# Mutational study of a minibinder against FMN-dependent NADH:quinone oxidoreductase

The target was the FMN-dependent NADH:quinone oxidoreductase from Sphingomonas.

Target sequence: MKLLHLDSSIMGEGSASRAISAAIVEQFRKTVPNLNVVYRDLAAEPIPHMTLDAFLKLEEGEDVEQFLNADVVVIGAGFYNFSIPSQLKAWIDRIAVKGKTFTYGESGPVGLAAGKRVIVALARGNVYGVGSLYAAYEHAETLLRSIFGFVGADVEVIVAEGLGRGEDARLAAIEGALAQARQLSQSSLAAVA

Starting minibinder sequence: HRLTLSDFPPEEQPLIKALMGIARDYAKKAFREAGINPEENEEEFLDEVDKVVMKLRDGTPLQ

Folding the sequences together gives this model.
Amino acid sequence: MKLLHLDSSIMGEGSASRAISAAIVEQFRKTVPNLNVVYRDLAAEPIPHMTLDAFLKLEEGEDVEQFLNADVVVIGAGFYNFSIPSQLKAWIDRIAVKGKTFTYGESGPVGLAAGKRVIVALARGNVYGVGSLYAAYEHAETLLRSIFGFVGADVEVIVAEGLGRGEDARLAAIEGALAQARQLSQSSLAAVA
Amino acid sequence: HRLTLSDFPPEEQPLIKALMGIARDYAKKAFREAGINPEENEEEFLDEVDKVVMKLRDGTPLQ
Repeated sequence: MKLLHLDSSIMGEGSASRAISAAIVEQFRKTVPNLNVVYRDLAAEPIPHMTLDAFLKLEEGEDVEQFLNADVVVIGAGFYNFSIPSQLKAWIDRIAVKGKTFTYGESGPVGLAAGKRVIVALARGNVYGVGSLYAAYEHAETLLRSIFGFVGADVEVIVAEGLGRGEDARLAAIEGALAQARQLSQSSLAAVA
Repeated sequence: HRLTLSDFPPEEQPLIKALMGIARDYAKKAFREAGINPEENEEEFLDEVDKVVMKLRDGTPLQ
């Protein structure tokens, strides 16, 4: 099994999304023999802003091939200005590629990444979940579900939110997300090759 | 005994390192709110950090 692990938080030590994404990967390591993990820190080694030259060469890009070669993609994402980190968006711009991850059929767009699992560790300072006071401001989870759904991947999101509501609330939210990550192995983490 | 990364299997060490960062931030904030300087109380501070790391790793609440 090939796992691609991406982190994108601008926070160093103490990042909730980095801890949760690491916990997800650890559960795969415990349950999948001979796991091949490729790690990228998109904050430490950022992908440039999209340019026309890069856009015209998307089919030749290494990022989309790395995405296609992975059976599972684990993404650590913080929440900045109602959405995902810009570092993660730059990577997304390289992997949504016509003829590689999606195409057009007679009834509209068709995803080409069927059978791929995308698991997102999403950290939010306030509470933005469905049914909350600020749910209409949430554009990170909804964006990631839309993008990876569009390419035909199976999307799961583990959320730790309310992280800015005091130290006990922060720790409890992280504990809850870590518990969800540990339960992934119990719900069948083995990917079908 | 003071926790170090080498106390854990190599494959777990990325997770432990991330938990250490979270635990340090939590303990610093808790000590500051209690009016306790972490640098002047290093042993107590590091004891709290190690306790929080193990709690997060094991998912077991402290009694």

All structures and effects on binding were computational predictions, and none was measured.

## Round 1

L19→M/L56→I ranked lower than the starting design, which remained the reference (the best design so far). In helix 2, binder L56 had rested against target L171, E175 and L178, with a backbone hydrogen bond to R182, while binder L19 had only grazed the surface. The variant could not be placed reliably, so its contacts were unknown and neither mutation could be singled out.

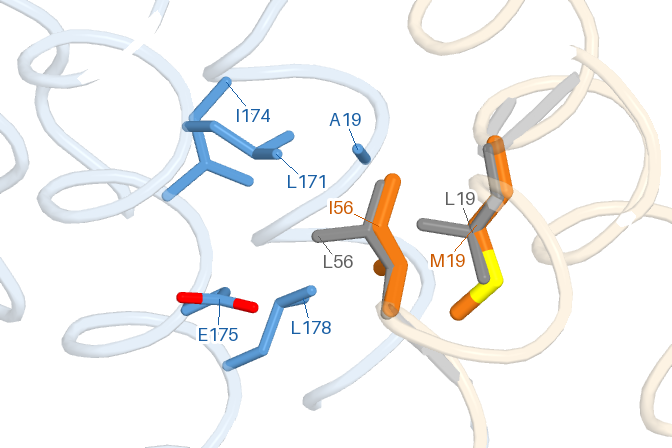
L19→M/L56→I superimposed on the reference pose, with old side chains in gray, new ones in orange, and target A19, L171, I174, E175 and L178 in blue. The close-ups each come from a single predicted structure, whose polar contacts are dashed; the description keeps to bonds found in a majority of the models.

## Round 2

L56→Q was predicted to impair binding severely. Glutamine put a polar amide where leucine had met target L171 and L178, and no dependable binding mode emerged. This single mutation suggested that the patch needs a nonpolar partner, probably because burying an amide between leucines leaves its hydrogen-bonding groups unsatisfied.

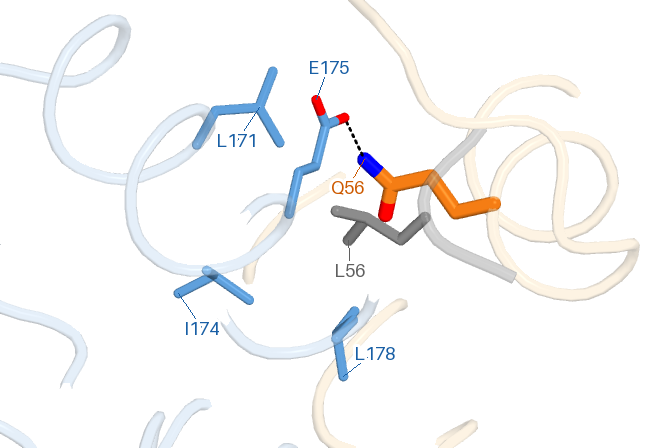
L56→Q beside target L171, I174, E175 and L178.

## Round 3

K29→H/L62→I ranked far higher and became the reference. Binder H29 lay against target E167, as the lysine had. In the binder's C-terminal loop, L62 had made no stable contact, whereas I62 met target L171 and E175 and formed a backbone hydrogen bond to E175. Binder Y26 lost its packing against target E167, as did binder L56 against target E175. Anchoring the loop plausibly outweighed these losses, although either mutation could have promoted it.

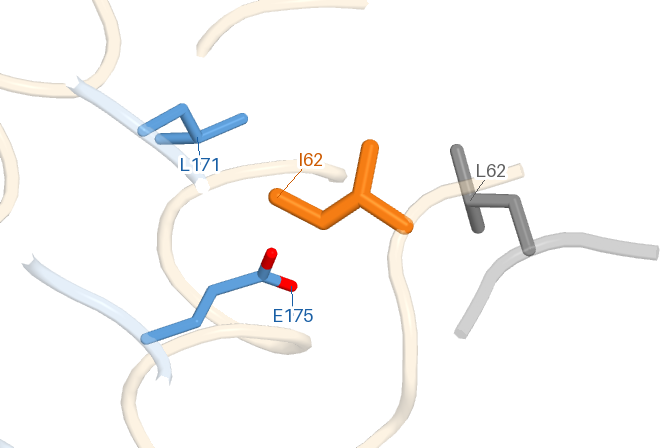
L62→I with target L171 and E175.

## Round 4

D25→M was favored by the calculation and carried forward. The aspartate in binder helix 1 had only brushed target G14 and E167, while methionine settled against G14 and R170. Its long, flexible side chain probably covered the surface left open by the glycine, and removing a negative charge near target E167 may also have helped.

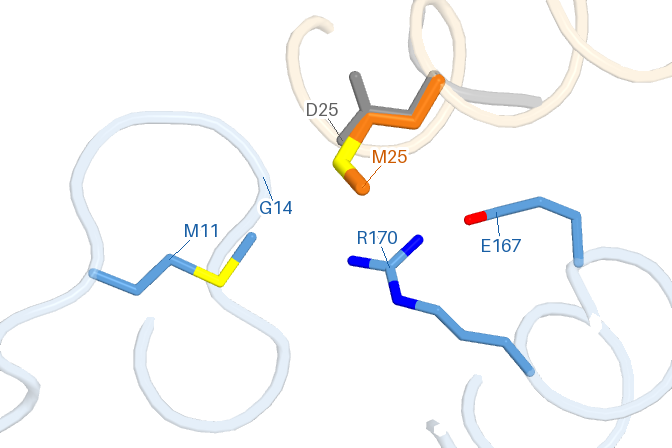
D25→M among target M11, G14, E167 and R170.

## Round 5

L19→F/Y26→F ranked worse than the reference. Binder F19 reached target A22 and A23, and binder F26 added target I174 and E175 to the tyrosine's contact with L171. The pose shifted, however: among other rearrangements, binder E12 gained a salt bridge to target R29, while binder E11 left R29 and binder L15 left target A23. The new aromatic contacts may have come at the expense of the fit of helix 1.

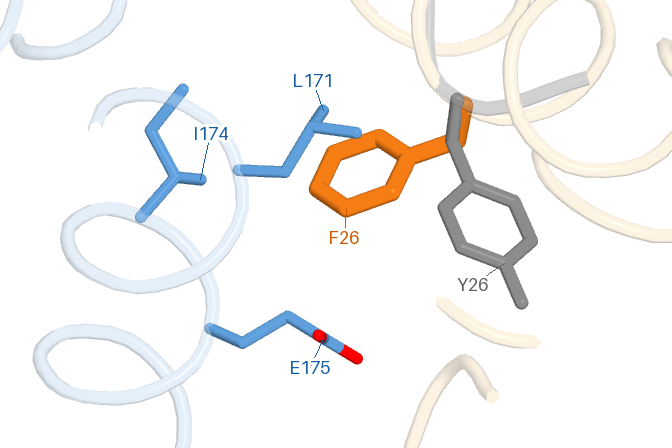
Y26→F near target L171, I174 and E175, with the earlier binder superimposed on the new pose.

## Round 6

I22→T/H29→R was strongly disfavored by the calculation. Binder I22 had fitted against target G14, A19 and I174, and binder H29 against target E167. No reliable pose was found for the variant. A smaller, polar threonine would be expected to suit that nonpolar site poorly, but the arginine could also have contributed.

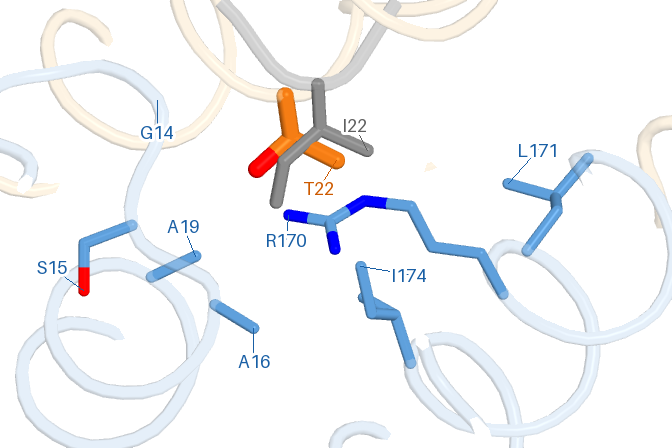
I22→T with surrounding target residues, including G14, A19 and I174.

## Round 7

A30→S left the ranking essentially unchanged and was not retained. Neither residue made a lasting contact with the target, consistent with a position outside the interface. Binder E33 came near the like-charged target D168 without an evident net penalty.

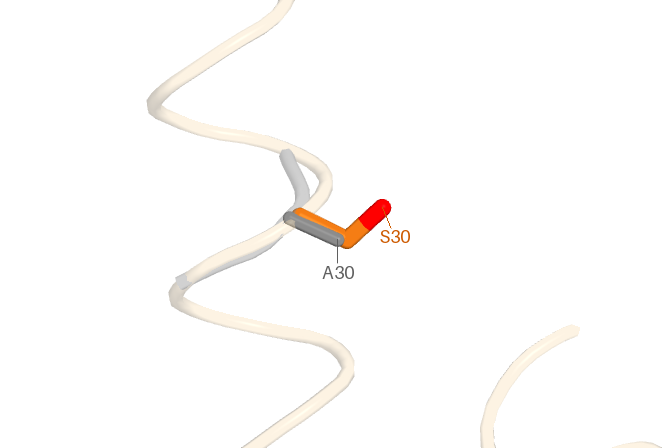
A30→S, with no target residue close enough to be drawn.

## Round 8

M25→D/I62→L, which restored two starting residues, was predicted to impair binding. Binder D25 gave up the methionine's packing against target G14 and R170. Binder L62 lost its packing against target E175 but kept the backbone hydrogen bond and the L171 contact, so the loop could dock without isoleucine. Together with round 4, this suggested that losing the methionine explained at least part of the decline.

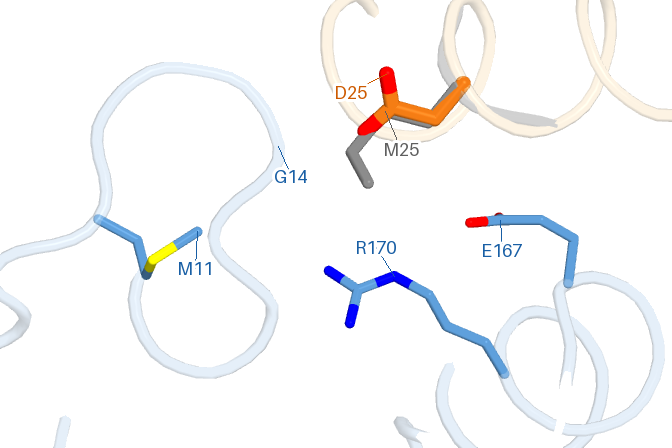
M25→D beside target M11, G14, E167 and R170.

## Round 9

With E11→W/R57→W, the design ranked far lower. Binder E11 had lain against target R29, and binder R57 had made only glancing contact with target R182. Two bulky rings in place of charged side chains may have been hard to accommodate, but without a trustworthy pose the contacts offered no explanation.

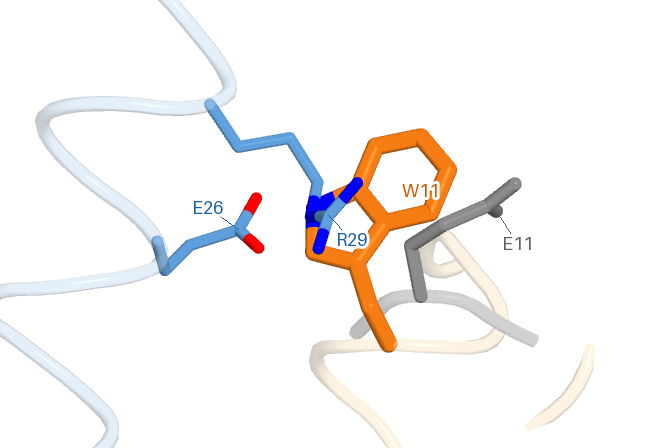
E11→W overlaid on the reference pose, near target E26 and R29.

## Round 10

L15→V/M25→V ranked far worse. Binder V15 kept target A22 and E26 but no longer reached A23, and binder V25 merely skimmed the surface around target G14. Binder I62 also lost its hydrogen bond to target E175, and a hydrogen bond from binder Y26 to target D168 did not compensate. Both positions stayed hydrophobic, pointing to valine's shorter reach or lower helix propensity as possible causes.

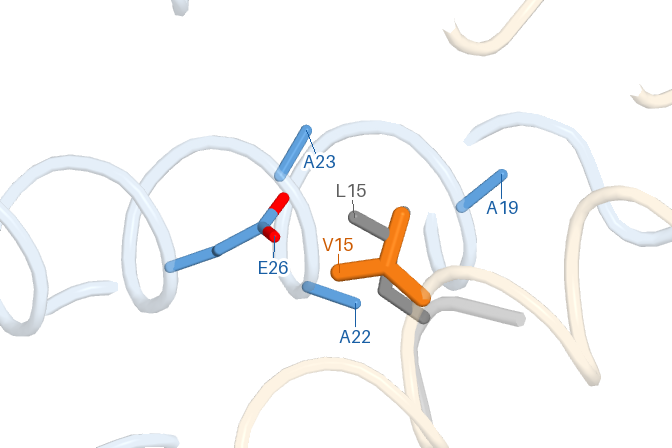
L15→V facing target A19, A22, A23 and E26.

## Round 11

E11→H/Y26→E was disfavored by the calculation. Binder H11 kept the contact with target R29 and added a hydrogen bond to target E26. The glutamate at binder position 26 still touched target L171 but brought its charge close to E167 and D168, and binder L56 lost contact with L171. Repulsion from this acidic pair was a likely cost, though it was not tested separately.

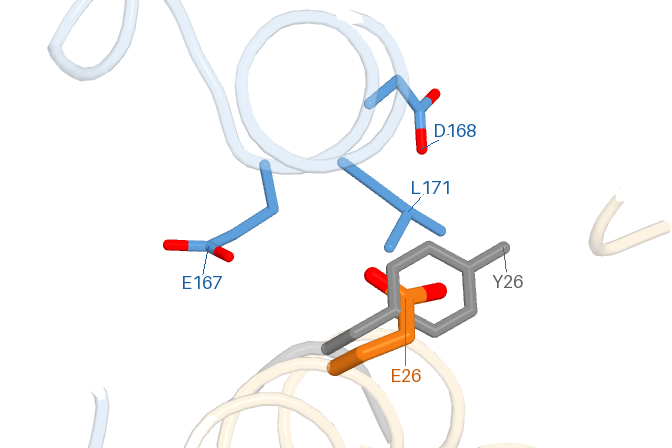
Y26→E with target E167, D168 and L171.

## Round 12

I22→V/I62→F ranked lower. Binder V22, one carbon smaller, retained target G14 and I174 but lost A19. Binder F62 kept target L171 but lost both packing and hydrogen bonding with E175, which binder L56 touched again. An underfilled site at position 22, a ring too bulky for the docked loop, or both could have been responsible.

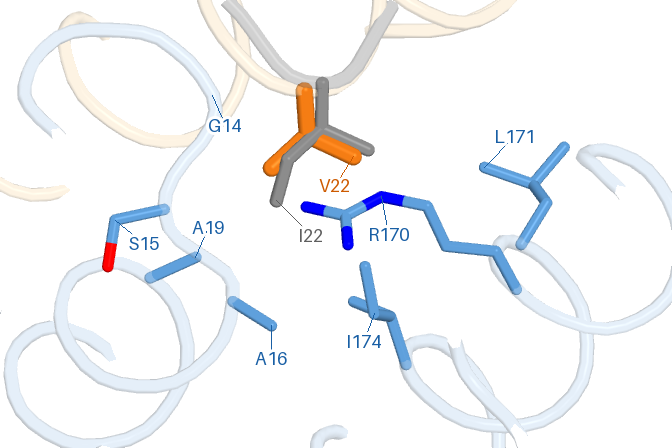
I22→V amid target residues including G14, A19 and I174.

## Round 13

E12→H/G59→D was predicted to impair binding greatly. Binder H12 replaced a like-charge approach to target E26 with a hydrogen bond, while binder D59 lost the glycine's faint contact with target R182. Binder E11 left target R29, and binder I62 lost both target L171 and its hydrogen bond to E175, although binder Y26 gained contacts with target E167 and D168. Glycine permits backbone conformations that other residues resist, so replacing it may have displaced the loop; an effect of the histidine could not be excluded.

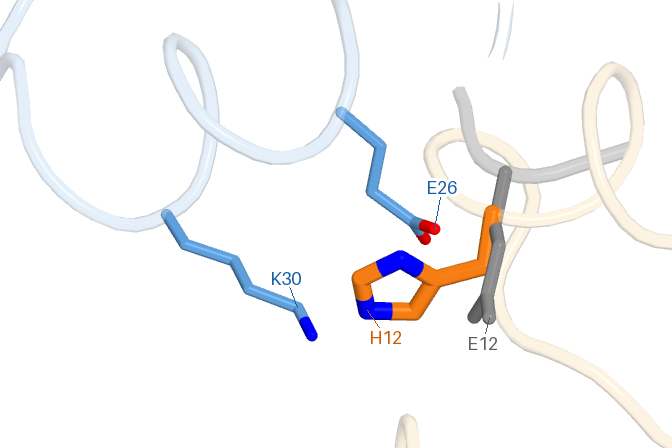
E12→H near target E26 and K30.

## Round 14

E12→D/Y26→H ranked worse. The shorter binder D12 no longer packed against target E26 yet stayed near its negative charge. Binder H26 kept target L171 and gained packing and a hydrogen bond with E167, and binder R57 formed a salt bridge with target E26. The added polar contacts apparently did not make up for shortening the glutamate, replacing the tyrosine, or both.

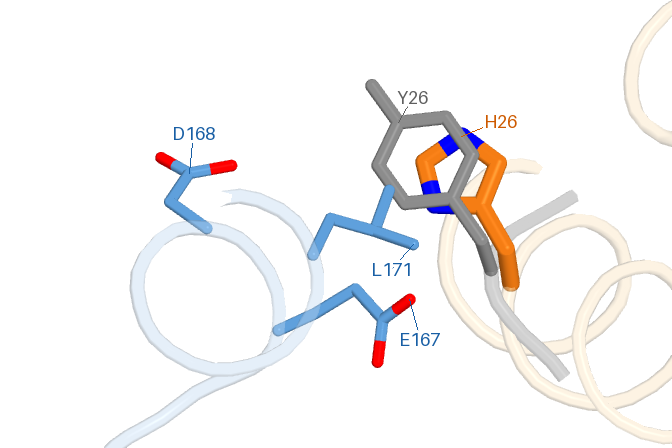
Y26→H beside target E167, D168 and L171.

## Round 15

P14→L/T60→E was predicted to improve binding, and both mutations were kept. Binder P14 had scarcely reached target A22, whereas L14 lay against Y39 on a target strand. Binder position 60 remained only marginally in contact with target E175. The new leucine–aromatic contact offered the simplest explanation, but the mutations were not tested apart.

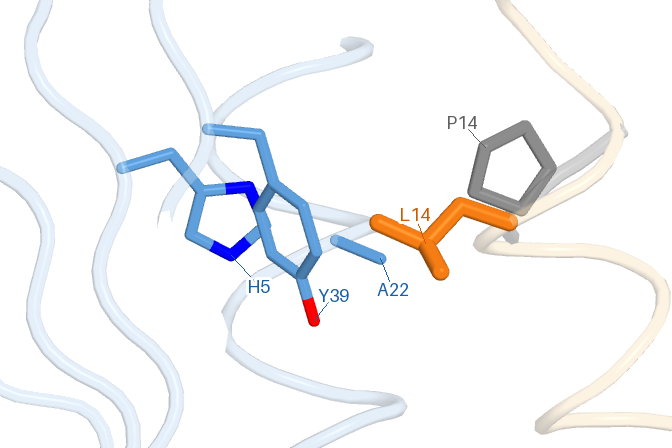
P14→L with target H5, A22 and Y39.

## Final design and preferences of the target

The round 15 design was the best overall. It carried P14→L/D25→M/K29→H/T60→E/L62→I, ranked far higher than the start and had a confidently predicted interface. In this model, binder R24 formed a salt bridge with target E13, and binder M25 lay against target G14 and E167.

Final sequence: HRLTLSDFPPEEQLLIKALMGIARMYAKHAFREAGINPEENEEEFLDEVDKVVMKLRDGEPIQ

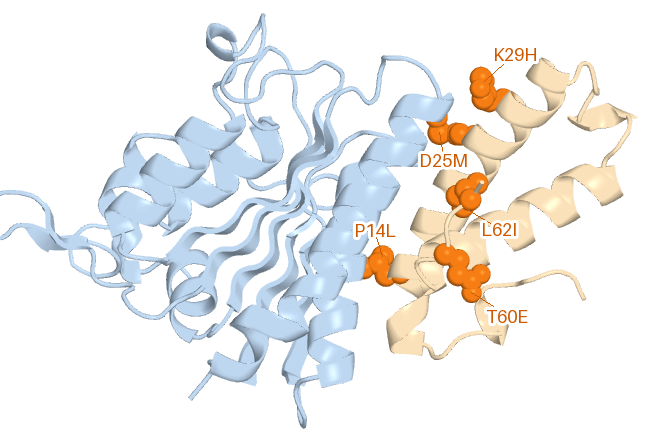
The final complex, with the target in pale blue, the binder in pale orange and side chains that differ from the start as orange spheres.

The predictions favored a largely nonpolar face on binder helix 1: L14 against target Y39, L15 against target A22 and A23, A18 against target A19, and I22 against target G14 and I174. At binder position 25, the long, uncharged methionine was preferred to aspartate. Binder Y26, L56 and I62 converged on target L171, and the favored designs held tyrosine and aliphatic side chains there, with backbone hydrogen bonds from L56 to target R182 and from I62 to target E175. Polar binder residues E11, R24 and H29 met the target's charged rim.

The clearest thing to avoid was a polar amide at binder position 56. Other warnings came from paired mutations and were less certain: smaller side chains at binder positions 15, 22 and 25, bulky aromatics at 11, 19, 57 and 62, an acid facing target E167 and D168, and replacement of binder G59. Overall, the calculation favored extending nonpolar contact while keeping the existing helix packing and the docked loop intact.